# Side-chain swaps in a nanobody designed against a bacterial sigma factor

The nanobody covered a helical surface of a bacterial RNA polymerase sigma factor. An acidic stretch lay toward one side, next to a patch where aliphatic and aromatic side chains mingled with polar ones. All structures and effects on binding described here were computed, not measured.

Target sequence: MDEQIWIEKILAGDAQSFSCLVAKYQQMAFNIAFQITGNREEAEEVVQDSFVKAYHALASFRFGSKFSTWFYKIVYNTSITAQRRQSSSVSYEDIHSVDITAEETDNAIKLLEREERKEIIQKALKKLPTDEALILSLYYLEECSVEDIRQITDLTLSNVKVKLFRGRKRFYEILKLMVKHEIHNLL

Starting nanobody: EVQVVESGGGLVQPGGSLRLSCAASGFSFSTNNPPVAWYRQAPGNQHERVAIIIEDVFIYYRDSVKGRFTISRDNAKNTGYLQMNSLKSEDTAVYYCATFIVLPDPYGTIYYYWGQGTQVTVSS

Here is the predicted structure of the unmutated complex.
């Protein structure tokens, strides 16, 4: 069912339709919150609070923008507020630099089954700095545009592009090593 | 003024049951339909959310209490409830009720109203 229809029903008083938005968005909301807070229980609370905020602000949502971008901005800001209570960090791991193209890496990923591809992508994202991992998650897993990411994170457009370029290069190097390993294990 | 008062705590043996109540005054659940949440804090720990009910259709439980605790509310009585069954010693804590108001500002600020807490002690 189209999420515009769900939103119209909720605004007309059908609170049951909000469960459809929760079901669609809760996993990515958790991923955003967890990458920022580093704590599963805090991330769950952030997701719950974000849905409370979204529900109460839903009448202010304008259909001229994507619901996902609007909602993920709420999740992002709520996560930053929650982060004040603890510190979290993402450590770099040593990465071999390999002279390959992004196209060659994309082709190798396409050969994997969809669920294996998703798992490998998520593992590789954990090896990146938090901000780069978040930007790449929005770009690859949620198919957000650079402009959507700018609106969600309040970074400048050039800052998003730089982080995407650098993060993508590092991400592909990690993925190539992981994909080679997974292919060898299957042989 | 908005007030939230918890009651129903006490001493119970492992495997026992308690029912906590969260009475709100100063605004109407029927009109506002606010989220109601239960938190707990054991000595030396940070408080943690154990259950939340949003719009009577979204209910979340912390994994450690799932299947044993049930959150509900009665909007006509302006009261939330937490039914706690199969209690364990690790459930010993002060339990707090919170209700939420989302302010009508551009930022969607959440304002929390907390009670004073009610002690739950599970020991043999």
């Amino acid at each position: 069912m189209d999420e515009q229809i769900w939103i119209e029903k909720i605004l007309a008083g059908d609170a049951q339709s909000f469960s459809c938005l929760v079901a669609k968005y809760q996993q990515m909301a958790f991923n955003i919150a967890f990458q920022i807070t580093g704590n599963r229980e805090e991330a769950e609370e952030v997701v719950q609070d974000s849905f409370v905020k979204a529900y109460h602000a839903l009448a202010s949502f304008r259909f001229g923008s994507k619901f996902s971008t609007w909602f993920y901005k709420i999740v992002y800001n709520t996560s930053i507020t929650a982060q004040r209570r603890q510190s979290s960090s993402v450590s770099y791991e040593d990465i071999h630099s390999v002279d390959i193209t992004a196209e060659e890496t994309d082709n190798a990923i396409k050969l994997l089954e969809r669920e294996e591809r998703k798992e490998i992508i998520q593992k590789a994202l954990k090896k990146l700095p938090t901000d780069e991992a978040l930007i790449l998650s929005l770009y690859y897993l949620e198919e957000c545009s650079v402009e959507d990411i700018r609106q969600i994170t309040d970074l400048t457009l050039s800052n998003v592009k730089v982080k995407l370029f650098r993060g993508r290069k590092r991400f592909y190097e990690i993925l190539k090593l992981m994909v080679k390993h997974e292919i060898h294990n299957l042989l | 003024e908005v007030q939230v008062v918890e009651s129903g705590g006490g001493l119970v043996q492992p495997g026992g049951s308690l029912r906590l109540s969260c009475a709100a005054s100063g605004f109407s659940f029927s009109t506002n339909n606010p989220p109601v949440a239960w938190y707990r804090q054991a000595p030396g720990n940070q408080h943690e959310r154990v259950a939340i009910i949003i719009e009577d259709v979204f209910i979340y439980y912390r994994d450690s209490v799932k299947g044993r605790f049930t959150i509900s509310r009665d909007n006509a009585k302006n009261t939330g409830y937490l039914q706690m069954n199969s209690l364990k010693s690790e459930d010993t804590a002060v339990y707090y009720c919170a209700t939420f108001i989302v302010l009508p500002d551009p930022y969607g600020t959440i304002y929390y109203y907390w009670g004073q807490g009610t002690q739950v002690t599970v020991s043999s």

Numbering is sequential along each chain, with no antibody scheme. Target residues are labelled as such, and all others are the nanobody's.

At the start, CDR2 stretched from target Phe18 and Tyr55 across to target Glu44. CDR1 touched target Val52, CDR3 lay over target Asp49, Lys53 and His56, and framework Arg49 and Arg62 formed salt bridges with target Asp49 and Glu41, respectively. Each mutant was built on the best design so far and compared with it.

## Ile52→Thr + Phe58→Ile

In CDR2, Ile52 rested against target Gln48, and Phe58 covered target Phe18, Ser19 and Val22. Predicted binding was far weaker, and the starting design stayed. The mutant could not be placed reliably on the target. Loss of nonpolar bulk at either position may have been responsible.

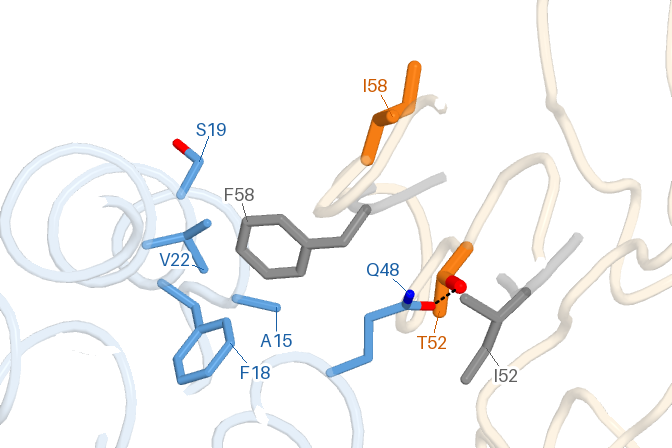
Ile52→Thr and Phe58→Ile near target Phe18, Ser19, Val22 and Gln48, with old side chains gray, new ones orange and target residues blue. Only one of the repeated predictions is pictured each time, with dashes for its possible hydrogen bonds; only those that persist from model to model count as bonds in the text.

## Phe58→Ser + Ile110→Val

Phe58 changed again, now with CDR3's Ile110, which lay against target Asp49 and Lys53. Predicted affinity fell sharply, and neither swap was kept. No dependable pose emerged. Both swaps shrank hydrophobic side chains, which plausibly loosened the packing.

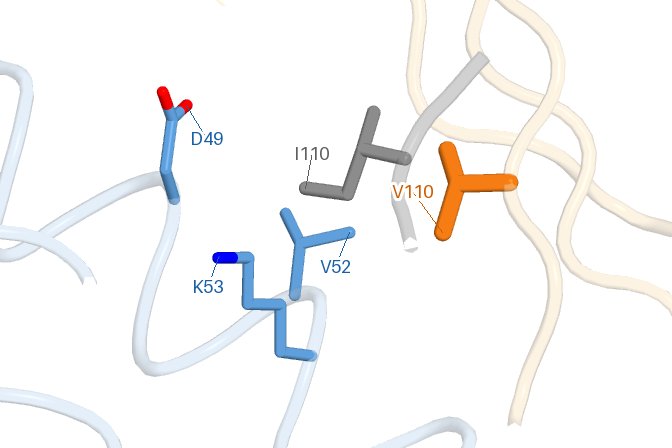
Ile110→Val beside target Asp49, Val52 and Lys53, with the mutant laid onto the earlier design's pose.

## Glu55→Ile + Tyr60→Gly

In CDR2, Glu55 touched target Tyr55, while Tyr60 hydrogen-bonded to target Glu44 and leaned on target Gln48. The predicted effect was positive, making this the best design so far.

Ile55 reached target Phe18 as well as Tyr55, and Gly60 only grazed target Gln48. The nanobody shifted: Ile54 gained target Gln48, Phe58 left target Phe18 and Ser19, and Arg62 lost its salt bridge. Isoleucine may have suited the aromatic patch, or removing the tyrosine may have let the loop settle differently. Neither swap was tested alone.

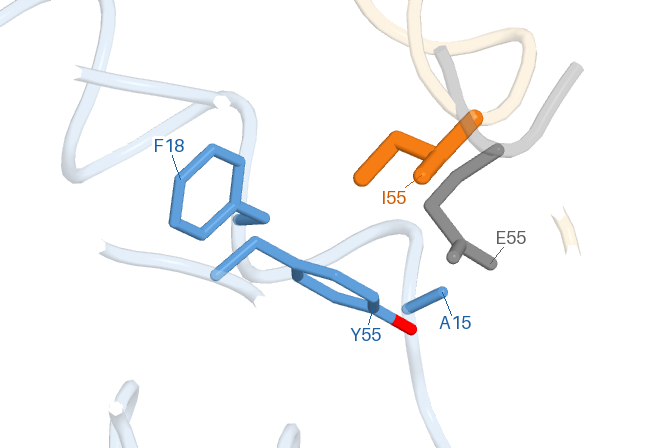
Glu55→Ile beside target Ala15, Phe18 and Tyr55.

## Val102→Ala + Tyr112→Leu

In CDR3, Val102 contacted target His56, and Tyr112 by now only brushed target Asp49. Predicted binding weakened, so the pair was dropped. Ala102 still met target His56, Leu112 had no stable partner, and Arg49 lost its hold on target Glu45. Alanine may have filled the space less well than valine.

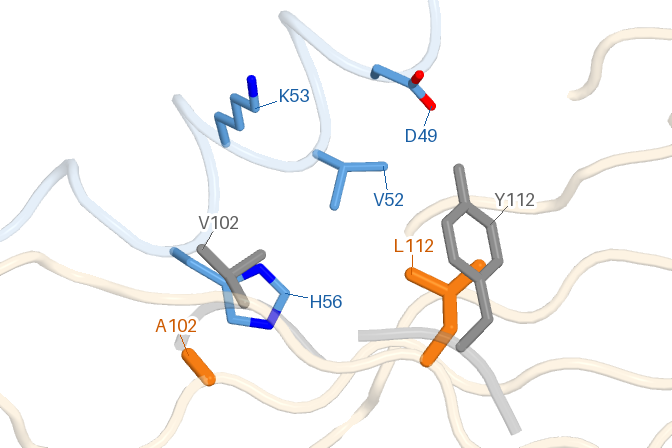
Val102→Ala and Tyr112→Leu with target Asp49, Val52, Lys53 and His56.

## Ile54→Gln + Tyr61→Lys

Ile54 sat on target Gln48 and Val52, whereas Tyr61, also in CDR2, scarcely reached target Glu44. Predicted affinity fell, and the mutant was set aside. Gln54 lay against target Tyr55 and hydrogen-bonded to target His56, while Lys61 skimmed target Gln48. The new bond probably did not repay the lost nonpolar contact with target Val52.

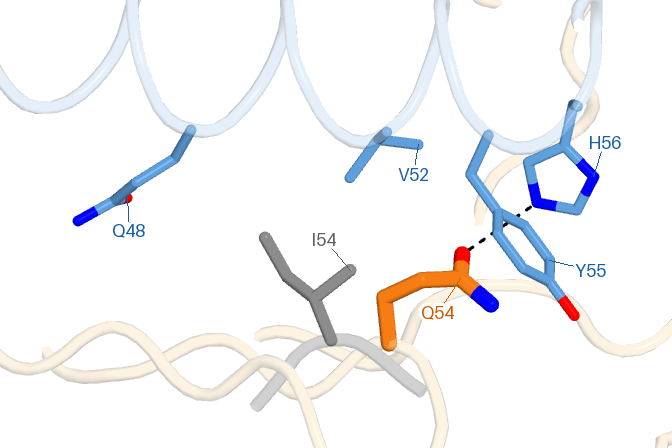
Ile54→Gln among target Gln48, Val52, Tyr55 and His56.

## Ile54→Ser + Phe58→Asn

Between them, Ile54 and Phe58 covered target Val22, Gln26, Gln48 and Val52. The predicted effect was strongly negative, and both residues were retained. There was no trustworthy pose to inspect, but two smaller, polar side chains may have left CDR2 with too little hydrophobic surface.

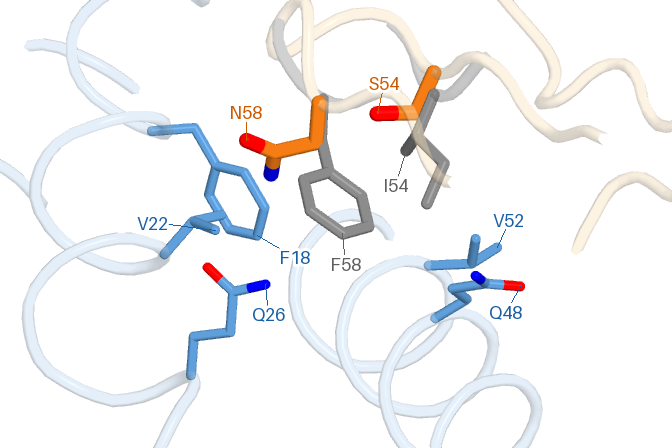
Ile54→Ser and Phe58→Asn laid onto the earlier design's pose, near target Val22, Gln26, Gln48 and Val52.

## Asp56→Gln + Tyr112→Leu

Asp56 in CDR2 made only glancing contact with target Gln16, as did Tyr112 with target Asp49. Predicted binding was essentially unchanged, and the swaps were not adopted. Neither new residue engaged the target steadily. Since Leu112 was tolerated here, Val102→Ala became the likelier cause of the earlier decline.

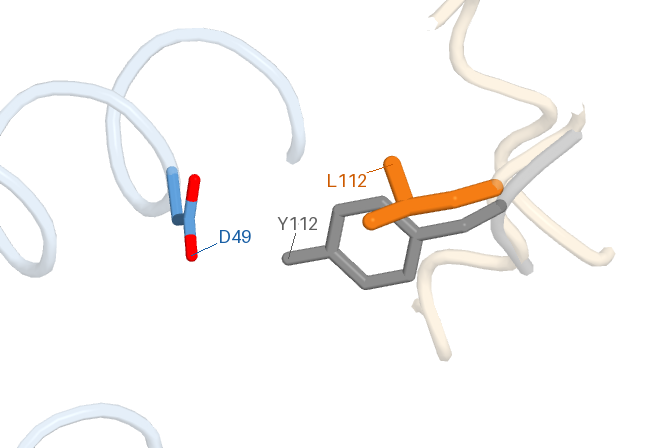
Tyr112→Leu near target Asp49.

## Ile55→Tyr + Ile110→Lys

Ile55 lay against target Phe18 and Tyr55, and Ile110 against target Asp49 and Lys53. Predicted affinity dropped steeply, and both isoleucines stayed. Without a reliable pose the cause was uncertain: tyrosine may have crowded the aromatic patch, or lysine may have been repelled by target Lys53 despite the nearby aspartate.

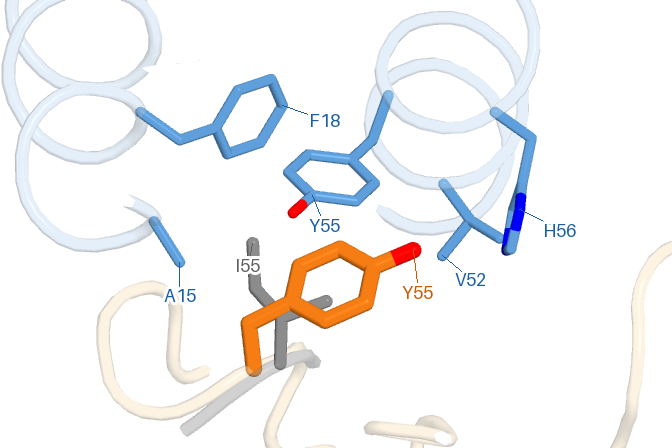
The nanobody's Ile55→Tyr near target Ala15, Phe18, Tyr55 and His56.

## Asp56→Glu + Phe58→Leu

Asp56 hardly touched target Gln16, while Phe58 contacted target Val22, Gln26 and Gln48. The predicted effect was neutral, leaving the best design so far in place. Glu56 found no lasting partner, and Leu58 settled against target Phe51. An aromatic ring was apparently not essential at position 58.

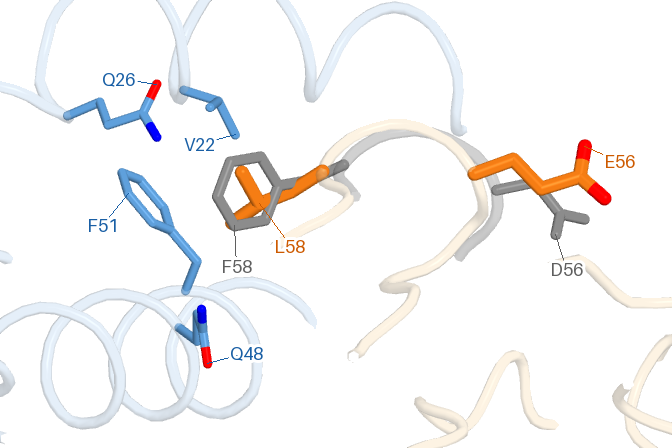
Asp56→Glu and Phe58→Leu with target Val22, Gln26, Gln48 and Phe51.

## Pro35→Ala + Gly108→Tyr

Pro35 in CDR1 rested on target Val52, and Gly108 in CDR3 just grazed target Lys53. Predicted affinity rose, and this mutant became the best design so far.

Ala35 kept the contact with target Val52. Tyr108 fitted against target Lys53, Ala57, Trp70 and Ile74 and hydrogen-bonded to target Ser60 and Trp70. Nearby, Phe100 gained target Val52. Tyrosine offers a ring for burial and a hydroxyl for polar partners, so it probably suited this mixed surface, although its contribution was not separated from that of Ala35.

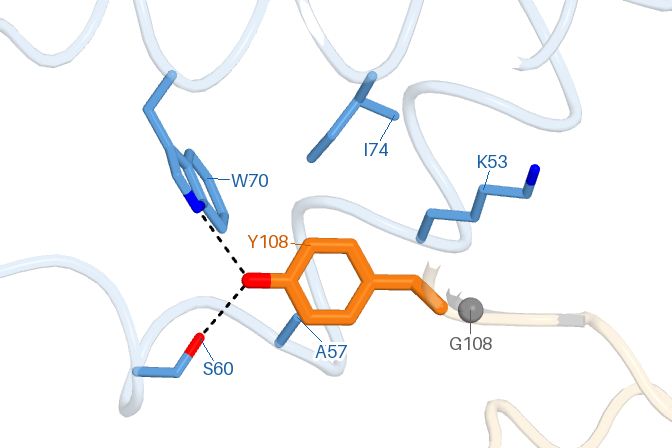
Gly108→Tyr with target Lys53, Ala57, Ser60, Trp70 and Ile74.

## Ile54→Trp + Val57→Tyr

Ile54 contacted target Gln48 and Val52, and its CDR2 neighbor Val57 lay on target Gln16, Phe18 and Ser19. Predicted binding was much weaker, and the pair was discarded. No convincing pose was found. Either large ring could have overfilled a space where the loop already lay close to the helices.

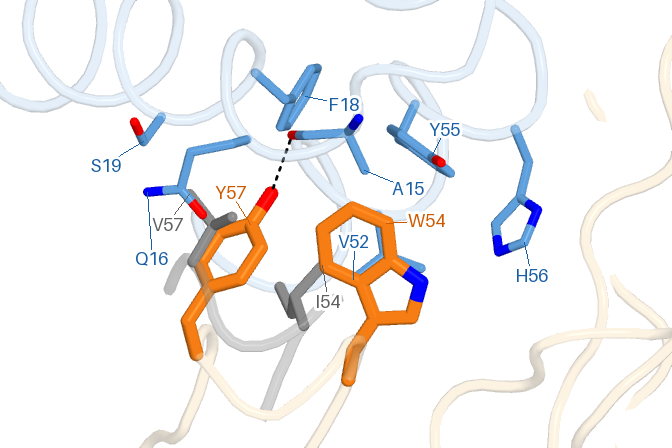
Ile54→Trp and Val57→Tyr near target Gln16, Phe18, Ser19, Val52 and Tyr55.

## Asn33→Asp + Val102→Ile

Asn33 in CDR1 hydrogen-bonded to target Tyr55 and made a backbone hydrogen bond to target His56. Val102 touched target Val52, Lys53 and His56. Predicted affinity held about level, and neither swap was carried forward.

Asp33 disengaged, while Ile102 kept target Val52 and His56. Tyr108 lost target Trp70, but Pro34 met target Tyr55 and Tyr112 hydrogen-bonded to target Asp49, so gains and losses may have cancelled.

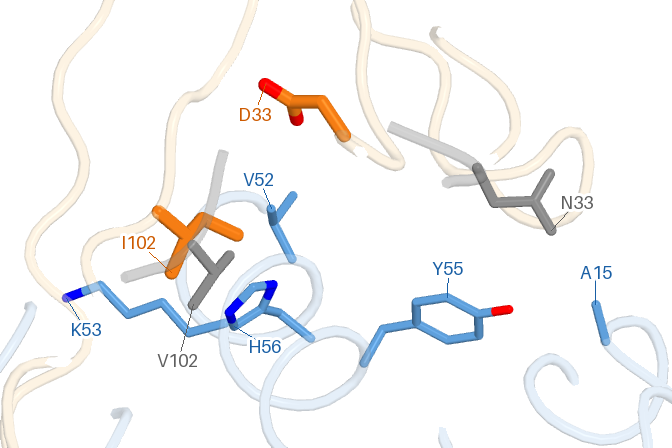
Asn33→Asp and Val102→Ile with target Val52, Lys53, Tyr55 and His56.

## Phe58→Thr + Tyr107→Trp

Phe58 now lay on target Val22, Gln48 and Phe51, and Tyr107 in CDR3 brushed target Lys53 and Asn77. Predicted binding changed little, so the design stayed as it was. Thr58 made no steady contact, and Trp107 remained peripheral. New contacts from Ile54 to target Tyr55 and from Ile59 to target Gln48 may have compensated, or Tyr108 may have made Phe58 less necessary.

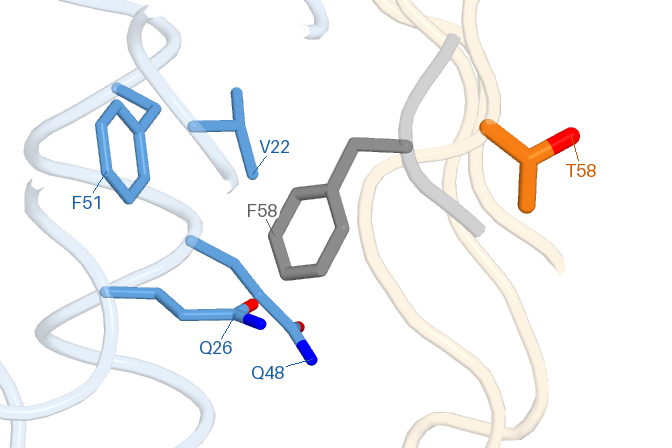
Phe58→Thr near target Val22, Gln26, Gln48 and Phe51.

## Asn33→Tyr + Tyr112→Thr

Asn33 bonded to target Tyr55 and His56, while Tyr112 lay at the fringe of target Asp49. There was no appreciable predicted effect, and the pair was not kept. Tyr33 traded the hydrogen bonds for packing against target Ala15 and Tyr55, and Thr112 had no stable contact. Asparagine's bonds again seemed dispensable.

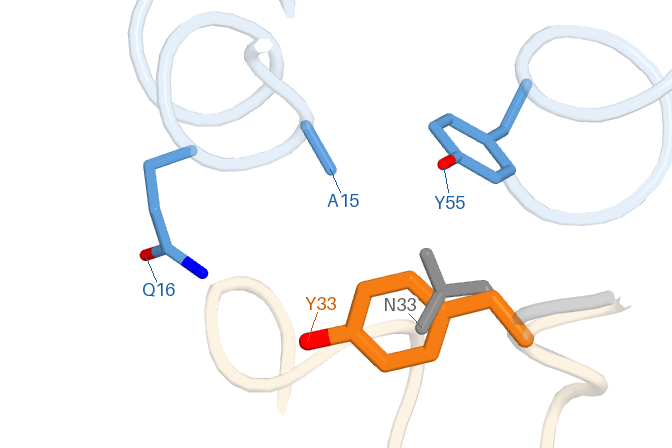
Asn33→Tyr beside target Ala15, Gln16 and Tyr55.

## Ile55→Asp + Asp56→Lys

Ile55 covered target Ala15, Phe18 and Tyr55, and Asp56 skimmed target Gln16. Predicted affinity stayed about the same, as did the choice of best design so far. Asp55 touched and hydrogen-bonded to target Tyr55, while Lys56 stayed marginal. That bond, with added contacts from Ile54 to target Phe51 and Tyr55, perhaps offset the lost packing. Position 55 evidently did not have to be hydrophobic in this background.

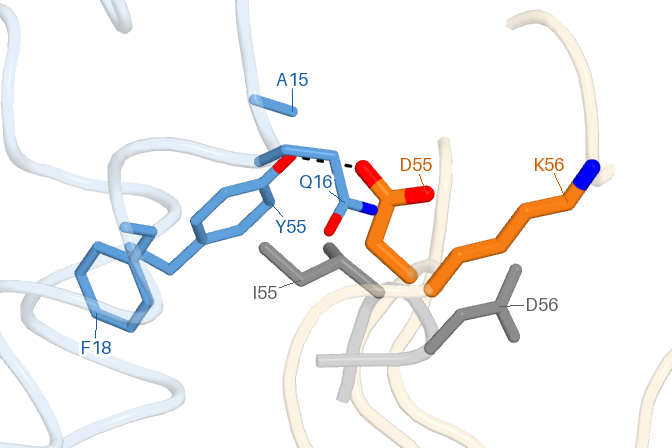
Ile55→Asp and Asp56→Lys with target Ala15, Gln16, Phe18 and Tyr55.

## Ile52→Tyr + Ile55→Val

Ile52 leaned on target Gln48, and Ile55 on target Ala15, Phe18 and Tyr55. The predicted effect was negative, and the mutant was dropped. Tyr52 still met target Gln48, but Phe58 lost that contact and gained target Gln26. Val55 no longer reached target Ala15. Crowding by tyrosine, the shorter reach of valine, or both could explain the decline.

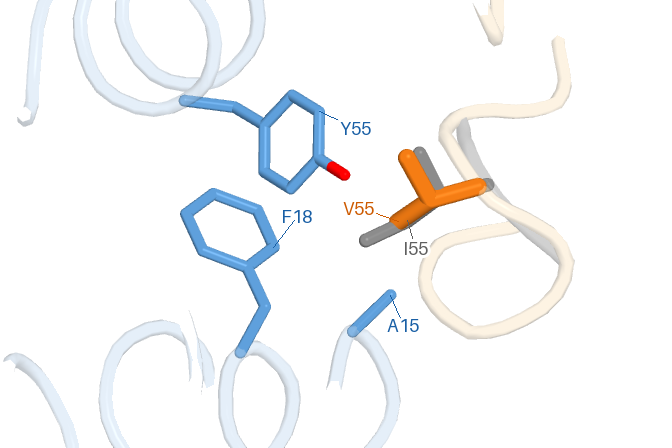
Ile55→Val beside target Ala15, Phe18 and Tyr55.

## Ile54→Leu + Ile110→Leu

Ile54 touched target Gln48 and Val52, and Ile110 touched target Asp49, Val52 and Lys53. Predicted binding was comparable, and the isoleucines were retained. Leu54 contacted target Val52 and Tyr55, and Leu110 kept target Asp49 and Lys53. Preserving size and hydrophobicity was probably enough at both sites.

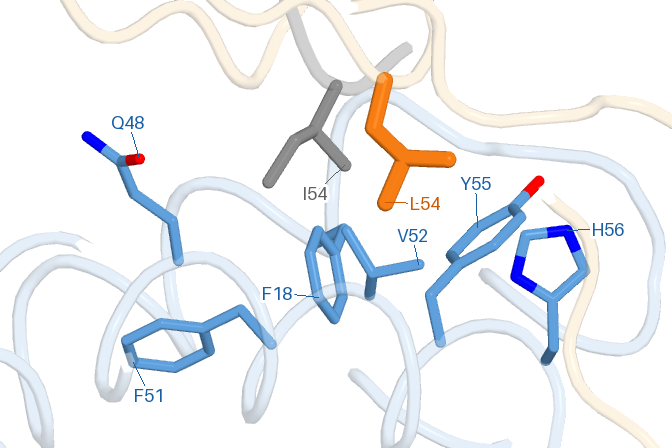
Ile54→Leu among target Gln48, Phe51, Val52 and Tyr55.

## The final design: Pro35→Ala + Glu55→Ile + Tyr60→Gly + Gly108→Tyr

The best design overall carried these four swaps. Its predicted binding was far stronger than that of the start, and its interface was modelled with moderate confidence.

Final nanobody: EVQVVESGGGLVQPGGSLRLSCAASGFSFSTNNPAVAWYRQAPGNQHERVAIIIIDVFIGYRDSVKGRFTISRDNAKNTGYLQMNSLKSEDTAVYYCATFIVLPDPYYTIYYYWGQGTQVTVSS

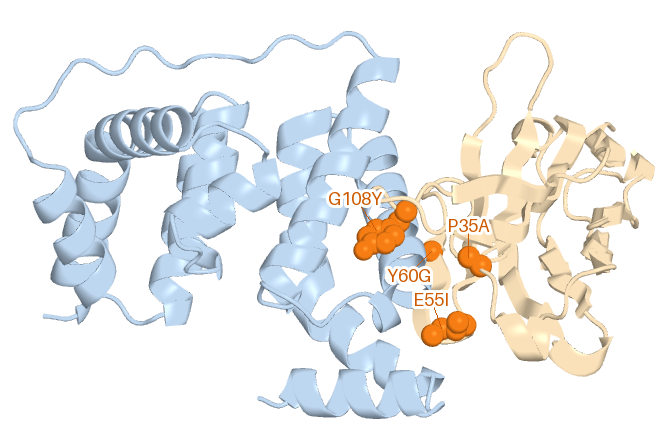
The whole final complex, with the target pale blue, the nanobody pale orange and the side chains that differ from the start as orange spheres.

## What this target wants from a binder

The predictions favored medium-sized nonpolar side chains around target Val52, supplied by Ile54, Val102 and Ile110 and flanked by Ala35 and Phe100. They also favored Tyr108, introduced with Ala35 and reaching toward target Ser60 and Trp70, and the pairing of Ile55 with Gly60. Ile52 and Val57 covered target Gln48 and the patch around target Phe18, respectively. The framework salt bridges, Arg49 to target Asp49 and Asp63 to target Arg40, were never tested by a swap.

Positions 33, 56, 107 and 112 tolerated change, and position 55 accepted aspartate. Position 58 accepted leucine or threonine in the improved designs, although three other mutants that replaced its phenylalanine fared far worse.

Because swaps came in pairs, blame at any one position remains an inference. With that caution, the predictions argued against polar or very large residues at 54, threonine or tyrosine at 52, tyrosine at 55 or 57, alanine at 102, and valine or lysine at 110. Overall, they favored preserving the size and nonpolar character of the central contacts while extending the interface from its edge.